# Editing an antibody against a SpoVG family protein

The target, a SpoVG family protein from Ezakiella: MEITSVNVRLMENTGKLKAVCKVVMDDELAIHELKIIEGIHGLFIAMPSRQVKDEYFDIVHPVTNTMRKKMEEAIFKAYEAELARVD

The starting antibody Fv: VH: EVQLVESGGGLVQPGGSLRLSCAASGYIIIFTHLNWVRQAPGKGLEWVGWINLYNGKTTYAADFKRRFTFSLDTSKSTAYLQMNSLRAEDTAVYYCAKIEVFMNSGASVLAVWGQGTLVTVSS VL: DIQLTQSPSSLSASVGDRVTITCSASQDIDGYLNWYQQKPGKAPKVLIYFASSLYSGVPSRFSGSGSGTDFTLTISSLQPEDFATYYCQQTYTKLWTFGQGTKVEIK

The predicted pose of the binder on its target:
């Protein structure tokens, strides 16, 4: 399964949410609402989730380390490119 | 397959200075930190600090703030550790290590390590 | 700074033994505790992150548990390649610390 596009929308505020992303897999499946979050140790990706009471459940997530690393690399490459484009 | 290679270690007299290099190959997520960790002979691991590869922000462990400085050459994918006023207790193998920050949790671990470079401070 | 104290400092064990190593933190660090393995002359390798999550490629005989201040690394059936020094590390604050290490030796 391959990532065929990544769209990045940069947040203009100074909060912890840095971007909201859309990922398309194999030109056939779109995943919305991936987030780039600033944590204590740098940026990380939060998958789309639903809150049920006080707990969060992923709507979608990679189930192998290979797929997780593919997604991280593609999303962060697209984020870097978008930062450079608007700079 | 990310690789890190330290260089610049060697023998130096007390009070001297030395600059270590950490060269990265392969794709590196630059929005997280590169760390320096040292290990004196026969001793445990000691965290020296980190530098963010995108914005250059640094954090140092308290014992190193005044004598050690991190820097970057982004054009060469290389980080540097400048060590000044070296003492015998600074004798150690120095590692650079790249953090992995996991999806959703933001949990962090030093996932990729170089082979280390030896610094010997003796008169 | 957050201090991490490992117990024991060293141990001797035989192939096939169950080995347990503990790490105690000087304050509550939630689950932000990693475990590393280091063999002589080599850089450390990740075993466990976030107290109990097994890193990719690490054998299932390794497991981690605990939260708050008390953490445990367990090797369910010690293998010849597991003779090494083990370190815990906290990532709860931006000022990271390691435990002093636990050396596991062949009996």
């Amino acid at each position: 399964m391959e990532i065929t596009s990544v769209n990045v929308r940069l947040m203009e505020n100074t909060g912890k949410l840095k971007a909201v992303c859309k990922v398309v897999m194999d030109d056939e499946l779109a995943i919305h609402e991936l987030k780039i979050i600033e944590g204590i140790h740098g940026l990380f990706i939060a998958m789309p989730s639903r809150q049920v009471k006080d707990e969060y459940f992923d709507i979608v997530h990679p189930v192998t380390n290979t797929m997780r690393k593919k997604m991280e690399e593609a999303i962060f490459k697209a984020y870097e490119a978008e930062l450079a484009r608007v700079d | 397959e990310v690789q890190l290679v330290e260089s610049g270690g060697g023998l130096v007299q007390p009070g001297g200075s030395l600059r270590l290099s950490c060269a990265a190959s392969g794709y590196i997520i630059i929005f997280t930190h590169l760390n320096w960790v040292r290990q004196a002979p026969g001793k445990g691991l000691e965290w020296v600090g980190w530098i963010n590869l995108y914005n250059g922000k640094t954090t140092y462990a308290a014992d190193f703030k005044r004598r050690f400085t991190f820097s970057l050459d982004t054009s060469k994918s290389t980080a540097y550790l400048q060590m000044n006023s070296l003492r015998a207790e600074d004798t150690a193998v120095y590692y650079c290590a790249k953090i992995e920050v996991f999806m959703n949790s933001g949990a962090s671990v030093l996932a990729v390590w170089g082979q280390g470079t030896l610094v010997t401070v003796s008169s | 700074d957050i201090q991490l104290t490992q117990s024991p400092s060293s141990l001797s064990a035989s192939v096939g033994d169950r080995v347990t190593i503990t790490c105690s933190a000087s304050q509550d660090i939630d689950g932000y505790l990693n475990w590393y393995q280091q063999k002589p002359g080599k850089a450390p390798k990740v075993l466990i992150y976030f107290a109990s999550s097994l890193y990719s490629g690490v054998p299932s005989r390794f497991s981690g548990s605990g939260s708050g201040t008390d953490f445990t690394l367990t090797i369910s059936s010690l293998q010849p390649e597991d003779f090494a020094t083990y370190y815990c590390q906290q990532t709860y604050t931006k000022l990271w610390t390691f435990g002093q290490g636990t050396k596991v030796e062949i009996k």

The site includes a loop-and-strand stretch of the target from I40 to M47, nearby D58 and P62, and a helical face from N65 to L83. Antibody residues are labelled heavy or light and numbered sequentially along each chain; all others belong to the target. Nothing here has been made or assayed, so every structure and outcome is a prediction. Each trial edits the current lead, initially the starting design, and is compared with it.

## Trial 1: heavy I29->N and heavy F102->Q

Heavy I29, in CDR-H1, rests against F76, and heavy F102, in CDR-H3, against R68. With both replaced, predicted binding is stronger, and this variant becomes the current lead.

The asparagine still meets F76, while the glutamine leaves R68 and only grazes F44. Heavy I99 loses contact with H41. These changes do not explain the gain, and neither edit can be credited alone.

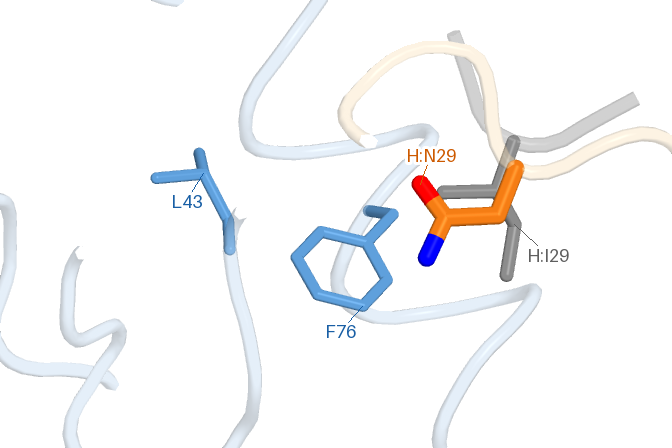
Heavy I29->N beside L43 and F76, with the old side chain gray, the new one orange and target residues blue. These views use one predicted model apiece and draw its polar contacts as dashes; the description keeps to bonds found in a majority of the models.

## Trial 2: heavy F31->W

Heavy F31 nestles among L43, F76, Y79, E80 and L83, and its backbone hydrogen-bonds to that of L43. Tryptophan is predicted to destabilize the complex greatly, and the edit is dropped.

The variant cannot be placed reliably on the target. Its double ring may be too bulky for this largely hydrophobic pocket.

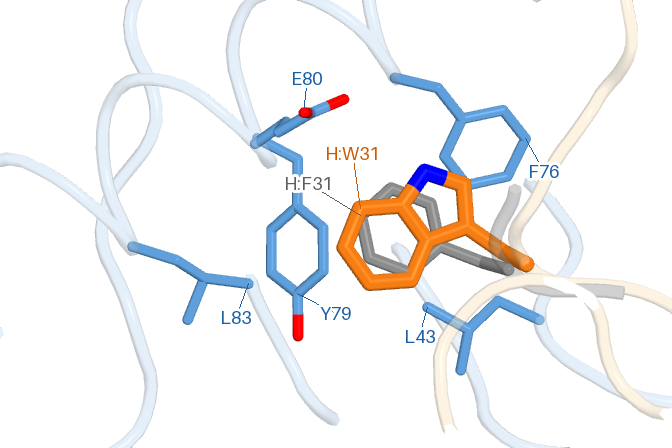
Heavy F31->W among L43, F76, Y79, E80 and L83.

## Trial 3: heavy F31->R

Arginine now replaces the ring lying between L43 and the helix. Predicted binding is far weaker, so phenylalanine stays.

No dependable binding arrangement emerges. Although E80 offers an opposite charge, its neighbours are mostly nonpolar and probably cannot compensate for taking arginine out of water.

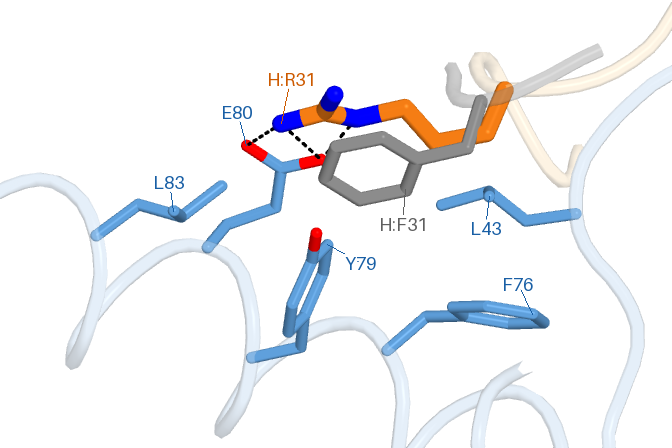
Heavy F31->R with L43, F76, Y79, E80 and L83.

## Trial 4: heavy N104->S and heavy S108->R

Heavy N104 pairs backbone to backbone with I45, lies against M47, and hydrogen-bonds to D58 and the M47 backbone. Heavy S108 touches H41. Together the edits are predicted to destabilize the complex severely, and neither is kept.

The resulting geometry is uncertain. Serine may be too short to maintain asparagine's hydrogen bonds, or arginine may crowd H41; this trial cannot separate the two.

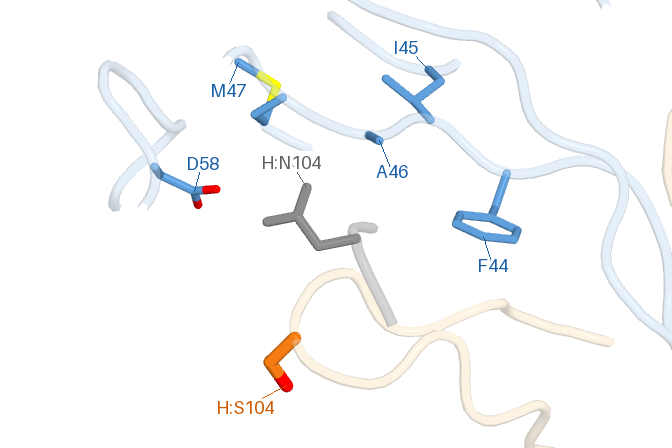
Heavy N104->S, overlaid on the earlier design's pose, with F44, I45, A46, M47 and D58.

## Trial 5: heavy Y27->K

Heavy Y27 lies across E73 and K77 on the helix. Lysine makes predicted binding much weaker, leaving the current lead unchanged.

The new contacts cannot be established. A broad ring can cover the hydrocarbon portions of both charged side chains, and losing that cover probably outweighs any attraction to E73.

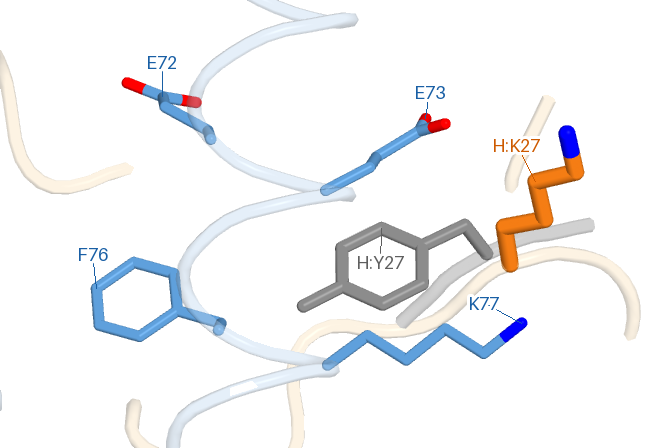
Heavy Y27->K near E72, E73, F76 and K77.

## Trial 6: heavy Y54->L and heavy S105->I

Heavy Y54, in CDR-H2, contacts L83, while heavy S105 just brushes F44. Predicted binding is weaker with this pair, and both are discarded.

The variant has no well-defined placement. Leucine may lack tyrosine's reach, or branched isoleucine may disturb CDR-H3, but either explanation is tentative.

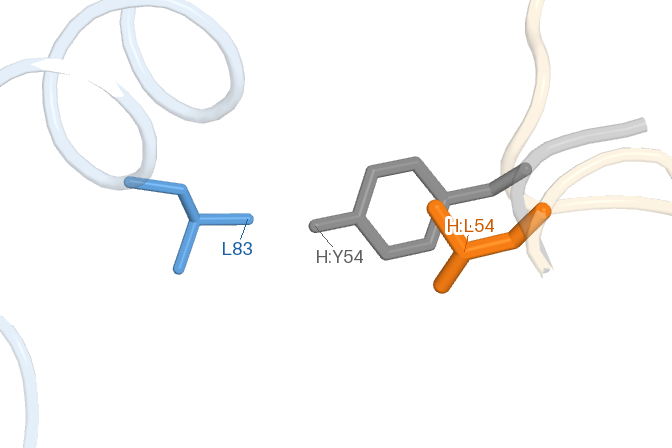
Heavy Y54->L beside L83.

## Trial 7: heavy F31->K and heavy Q102->Y

Heavy F31 fills the pocket beside L43 and F76, whereas heavy Q102 hardly reaches F44. The combination is predicted to destabilize the complex sharply and is set aside.

Its pose is unresolved. Lysine plausibly suffers as arginine does at position 31, so little can be learned about tyrosine at 102.

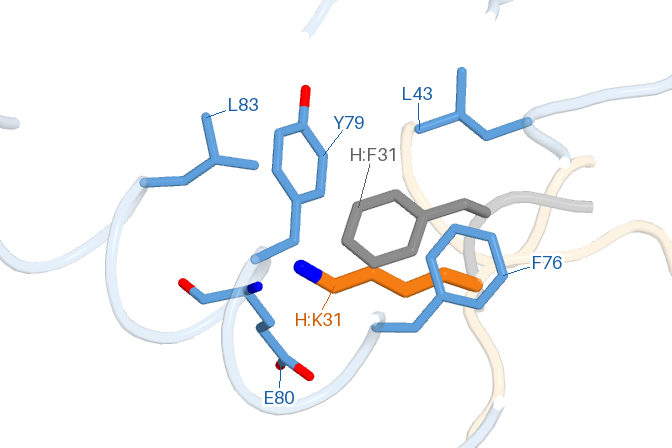
Heavy F31->K, overlaid on the earlier design's pose, with L43, F76, Y79, E80 and L83.

## Trial 8: heavy V101->D

Heavy V101 sits against the ring of F44. With aspartate, predicted binding is far weaker, and valine is retained.

No trustworthy arrangement is found. A carboxylate here would probably give up water for an aromatic surface that offers no compensating charge.

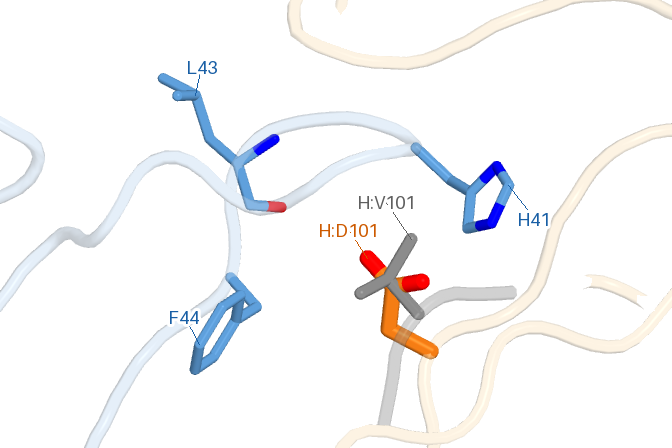
Heavy V101->D, overlaid on the earlier design's pose, with H41, L43 and F44.

## Trial 9: light W96->L

Light W96, in CDR-L3, both presses against H41 and hydrogen-bonds to it. Leucine is predicted to stabilize the complex greatly, and the variant becomes the current lead.

Leucine keeps the contact but loses the hydrogen bond. Meanwhile heavy H33 gains a backbone-to-backbone bond with H41, heavy I99 touches H41 again, and heavy V101 reaches G42. The smaller side chain may let this target loop settle more snugly between the chains, repaying the lost bond.

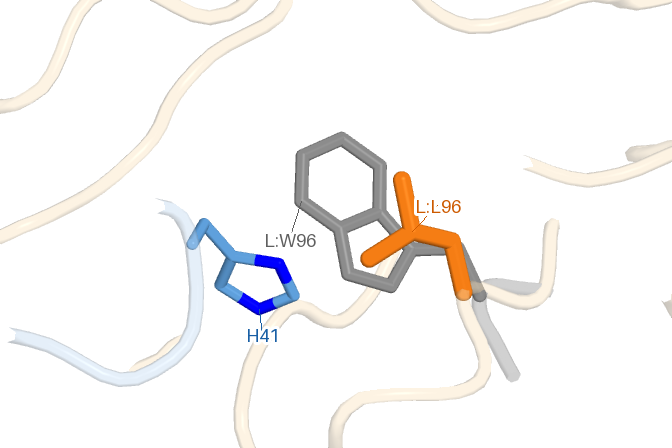
Light W96->L beside H41.

## Trial 10: heavy F31->I

Isoleucine replaces the ring that contacts L43, F76, Y79, E80 and L83. Predicted binding becomes much weaker, so the edit is rejected.

The variant's position is uncertain. Hydrophobicity alone seems insufficient: a short, branched side chain probably cannot span the pocket as a flat ring does.

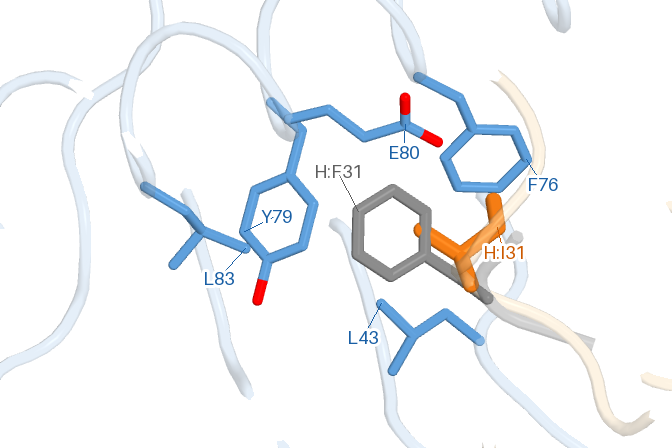
Heavy F31->I among L43, F76, Y79, E80 and L83.

## Trial 11: heavy Q102->G

Heavy Q102 makes only glancing contact with F44. Removing its side chain is predicted to destabilize the complex, and glutamine stays.

Glycine still grazes F44, and light T91 gains contact with H41, but heavy V101 loses G42 and light K94 loses a contact with I40. Added backbone flexibility may loosen CDR-H3.

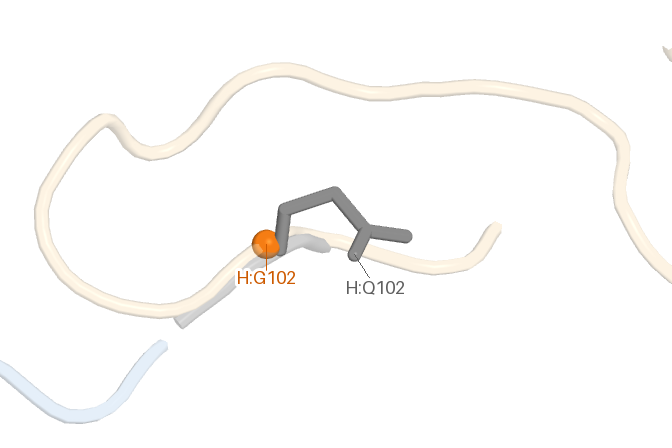
Heavy Q102->G, with no target residue close enough to draw.

## Trial 12: light S53->K

Light S53, in CDR-L2, has no persistent contact with the target. Predicted binding is essentially unchanged with lysine, and the edit is not carried forward.

Lysine finds no steady partner either, probably remaining in solvent. Light K94 loses its contact with I40, at no evident cost.

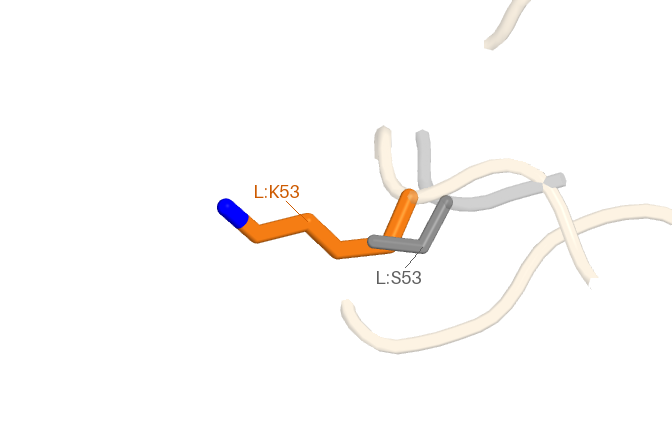
Light S53->K, with no target residue near enough to show.

## Trial 13: heavy F31->L

Leucine takes the place of the phenylalanine enclosed by L43 and the helix. The edit is predicted to destabilize the complex strongly and is not adopted.

Again, no reliable pose results. Larger, charged and aliphatic replacements have all fared poorly, suggesting that the pocket selects for phenylalanine's size and flat shape.

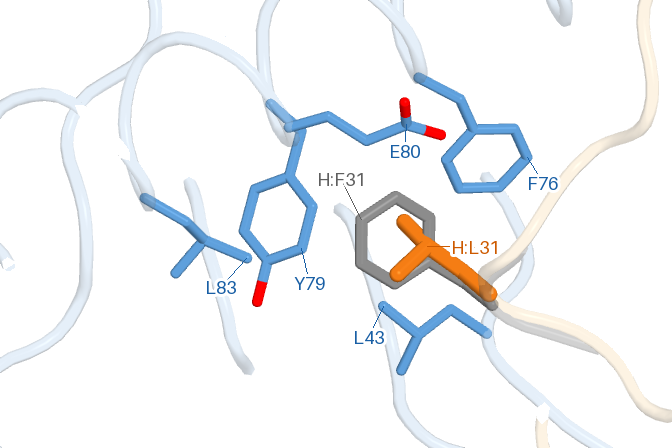
Heavy F31->L with L43, F76, Y79, E80 and L83.

## Trial 14: heavy N52->H

Heavy N52, in CDR-H2, makes no lasting target contact. Histidine gives stronger predicted binding, and this design becomes the current lead.

The new residue has no steady target contact either. Heavy H33 trades its backbone-to-backbone bond with H41 for another hydrogen bond to that residue, while heavy I99 loses H41 and light K94 loses I40. The benefit may be indirect, through the positioning of heavy H33, though the contacts do not settle this.

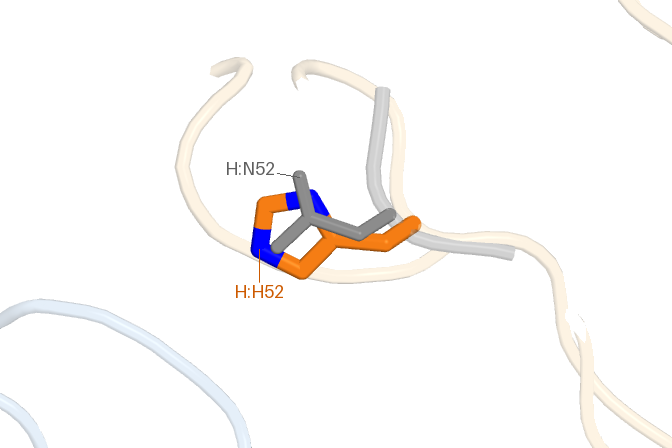
Heavy N52->H, with no target residue within drawing range.

## Trial 15: heavy V101->I

Heavy V101 now contacts H41, G42 and F44. Isoleucine leaves predicted binding about the same, so the current lead keeps valine.

It meets the same residues, while heavy T32 loses contact with G42. Unlike a charge, an extra carbon appears tolerable here, but brings no clear benefit.

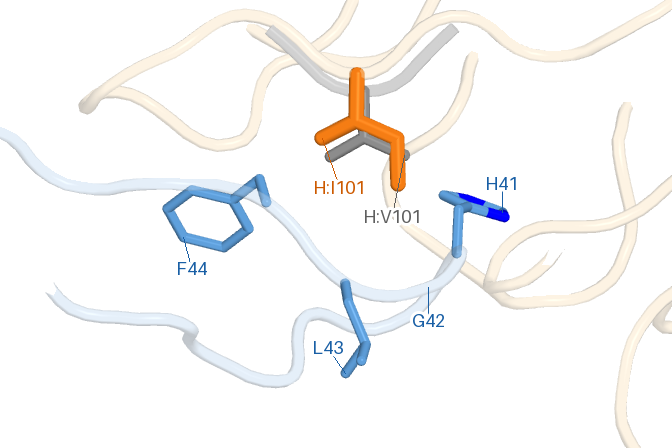
Heavy V101->I with H41, G42, L43 and F44.

## Trial 16: heavy Y27->S and light L96->M

Heavy Y27 covers E73 and K77, and light L96 now only skims H41. With both edits, predicted binding is far weaker, and neither is retained.

Serine scarcely reaches E73 and loses K77, while methionine rests against H41. Hydrogen bonds shift too: heavy H33 switches to the H41 backbone, heavy S108 gains a bond to H41, and light T91 loses one. Loss of the tyrosine ring is a plausible cause, consistent with trial 5, but methionine may contribute.

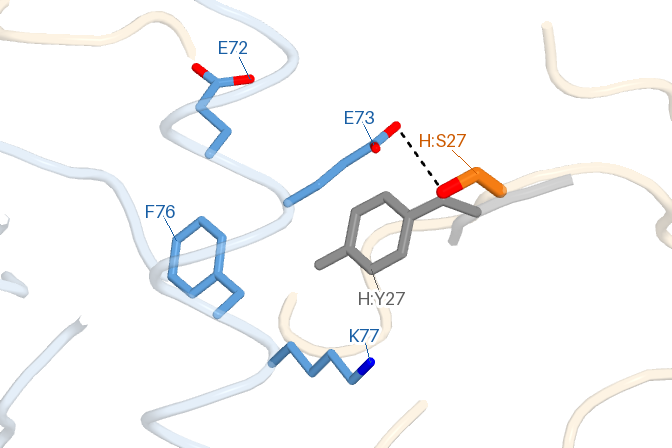
Heavy Y27->S near E72, E73, F76 and K77.

## The best design

The best design comes from trial 14 and carries heavy I29->N, heavy N52->H, heavy F102->Q and light W96->L. Its predicted binding is far stronger than the starting design's, and its interface is modelled with confidence.

Its sequence: VH: EVQLVESGGGLVQPGGSLRLSCAASGYINIFTHLNWVRQAPGKGLEWVGWIHLYNGKTTYAADFKRRFTFSLDTSKSTAYLQMNSLRAEDTAVYYCAKIEVQMNSGASVLAVWGQGTLVTVSS VL: DIQLTQSPSSLSASVGDRVTITCSASQDIDGYLNWYQQKPGKAPKVLIYFASSLYSGVPSRFSGSGSGTDFTLTISSLQPEDFATYYCQQTYTKLLTFGQGTKVEIK

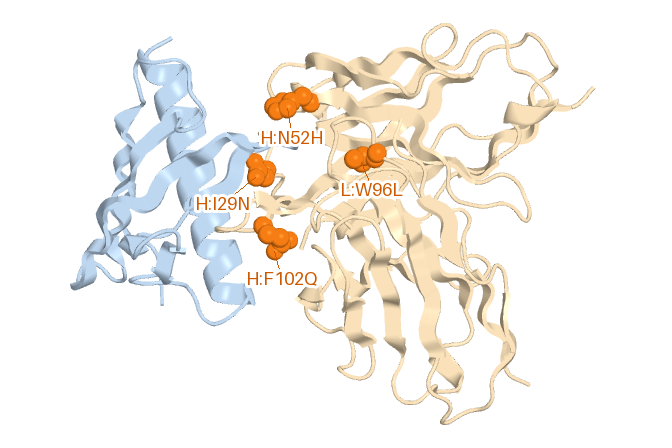
The whole final complex, with the target pale blue, the antibody pale orange and side chains that differ from the start as orange spheres.

## What this target wants

On the helical face, the predictions favor aromatic rings: phenylalanine at heavy 31, between L43, F76, Y79, E80 and L83, and tyrosine at heavy 27, across E73 and K77. Avoid larger, aliphatic or positively charged replacements at 31, and preserve the ring at 27.

Around H41, they favor leucine over tryptophan at light 96, and a small hydrophobic residue rather than aspartate at heavy 101. Heavy H33 and the backbones of light T91 and T93 supply hydrogen bonds to H41. Away from close contact, histidine is favored at heavy 52 and glutamine over glycine at heavy 102.

Heavy M103 contacts I45, M47, P62, R68 and E72, and heavy N104 hydrogen-bonds to I45, M47 and D58. Both look worth keeping, as does heavy Y54 against L83, although M103 is never edited and the other two are changed only alongside a second edit.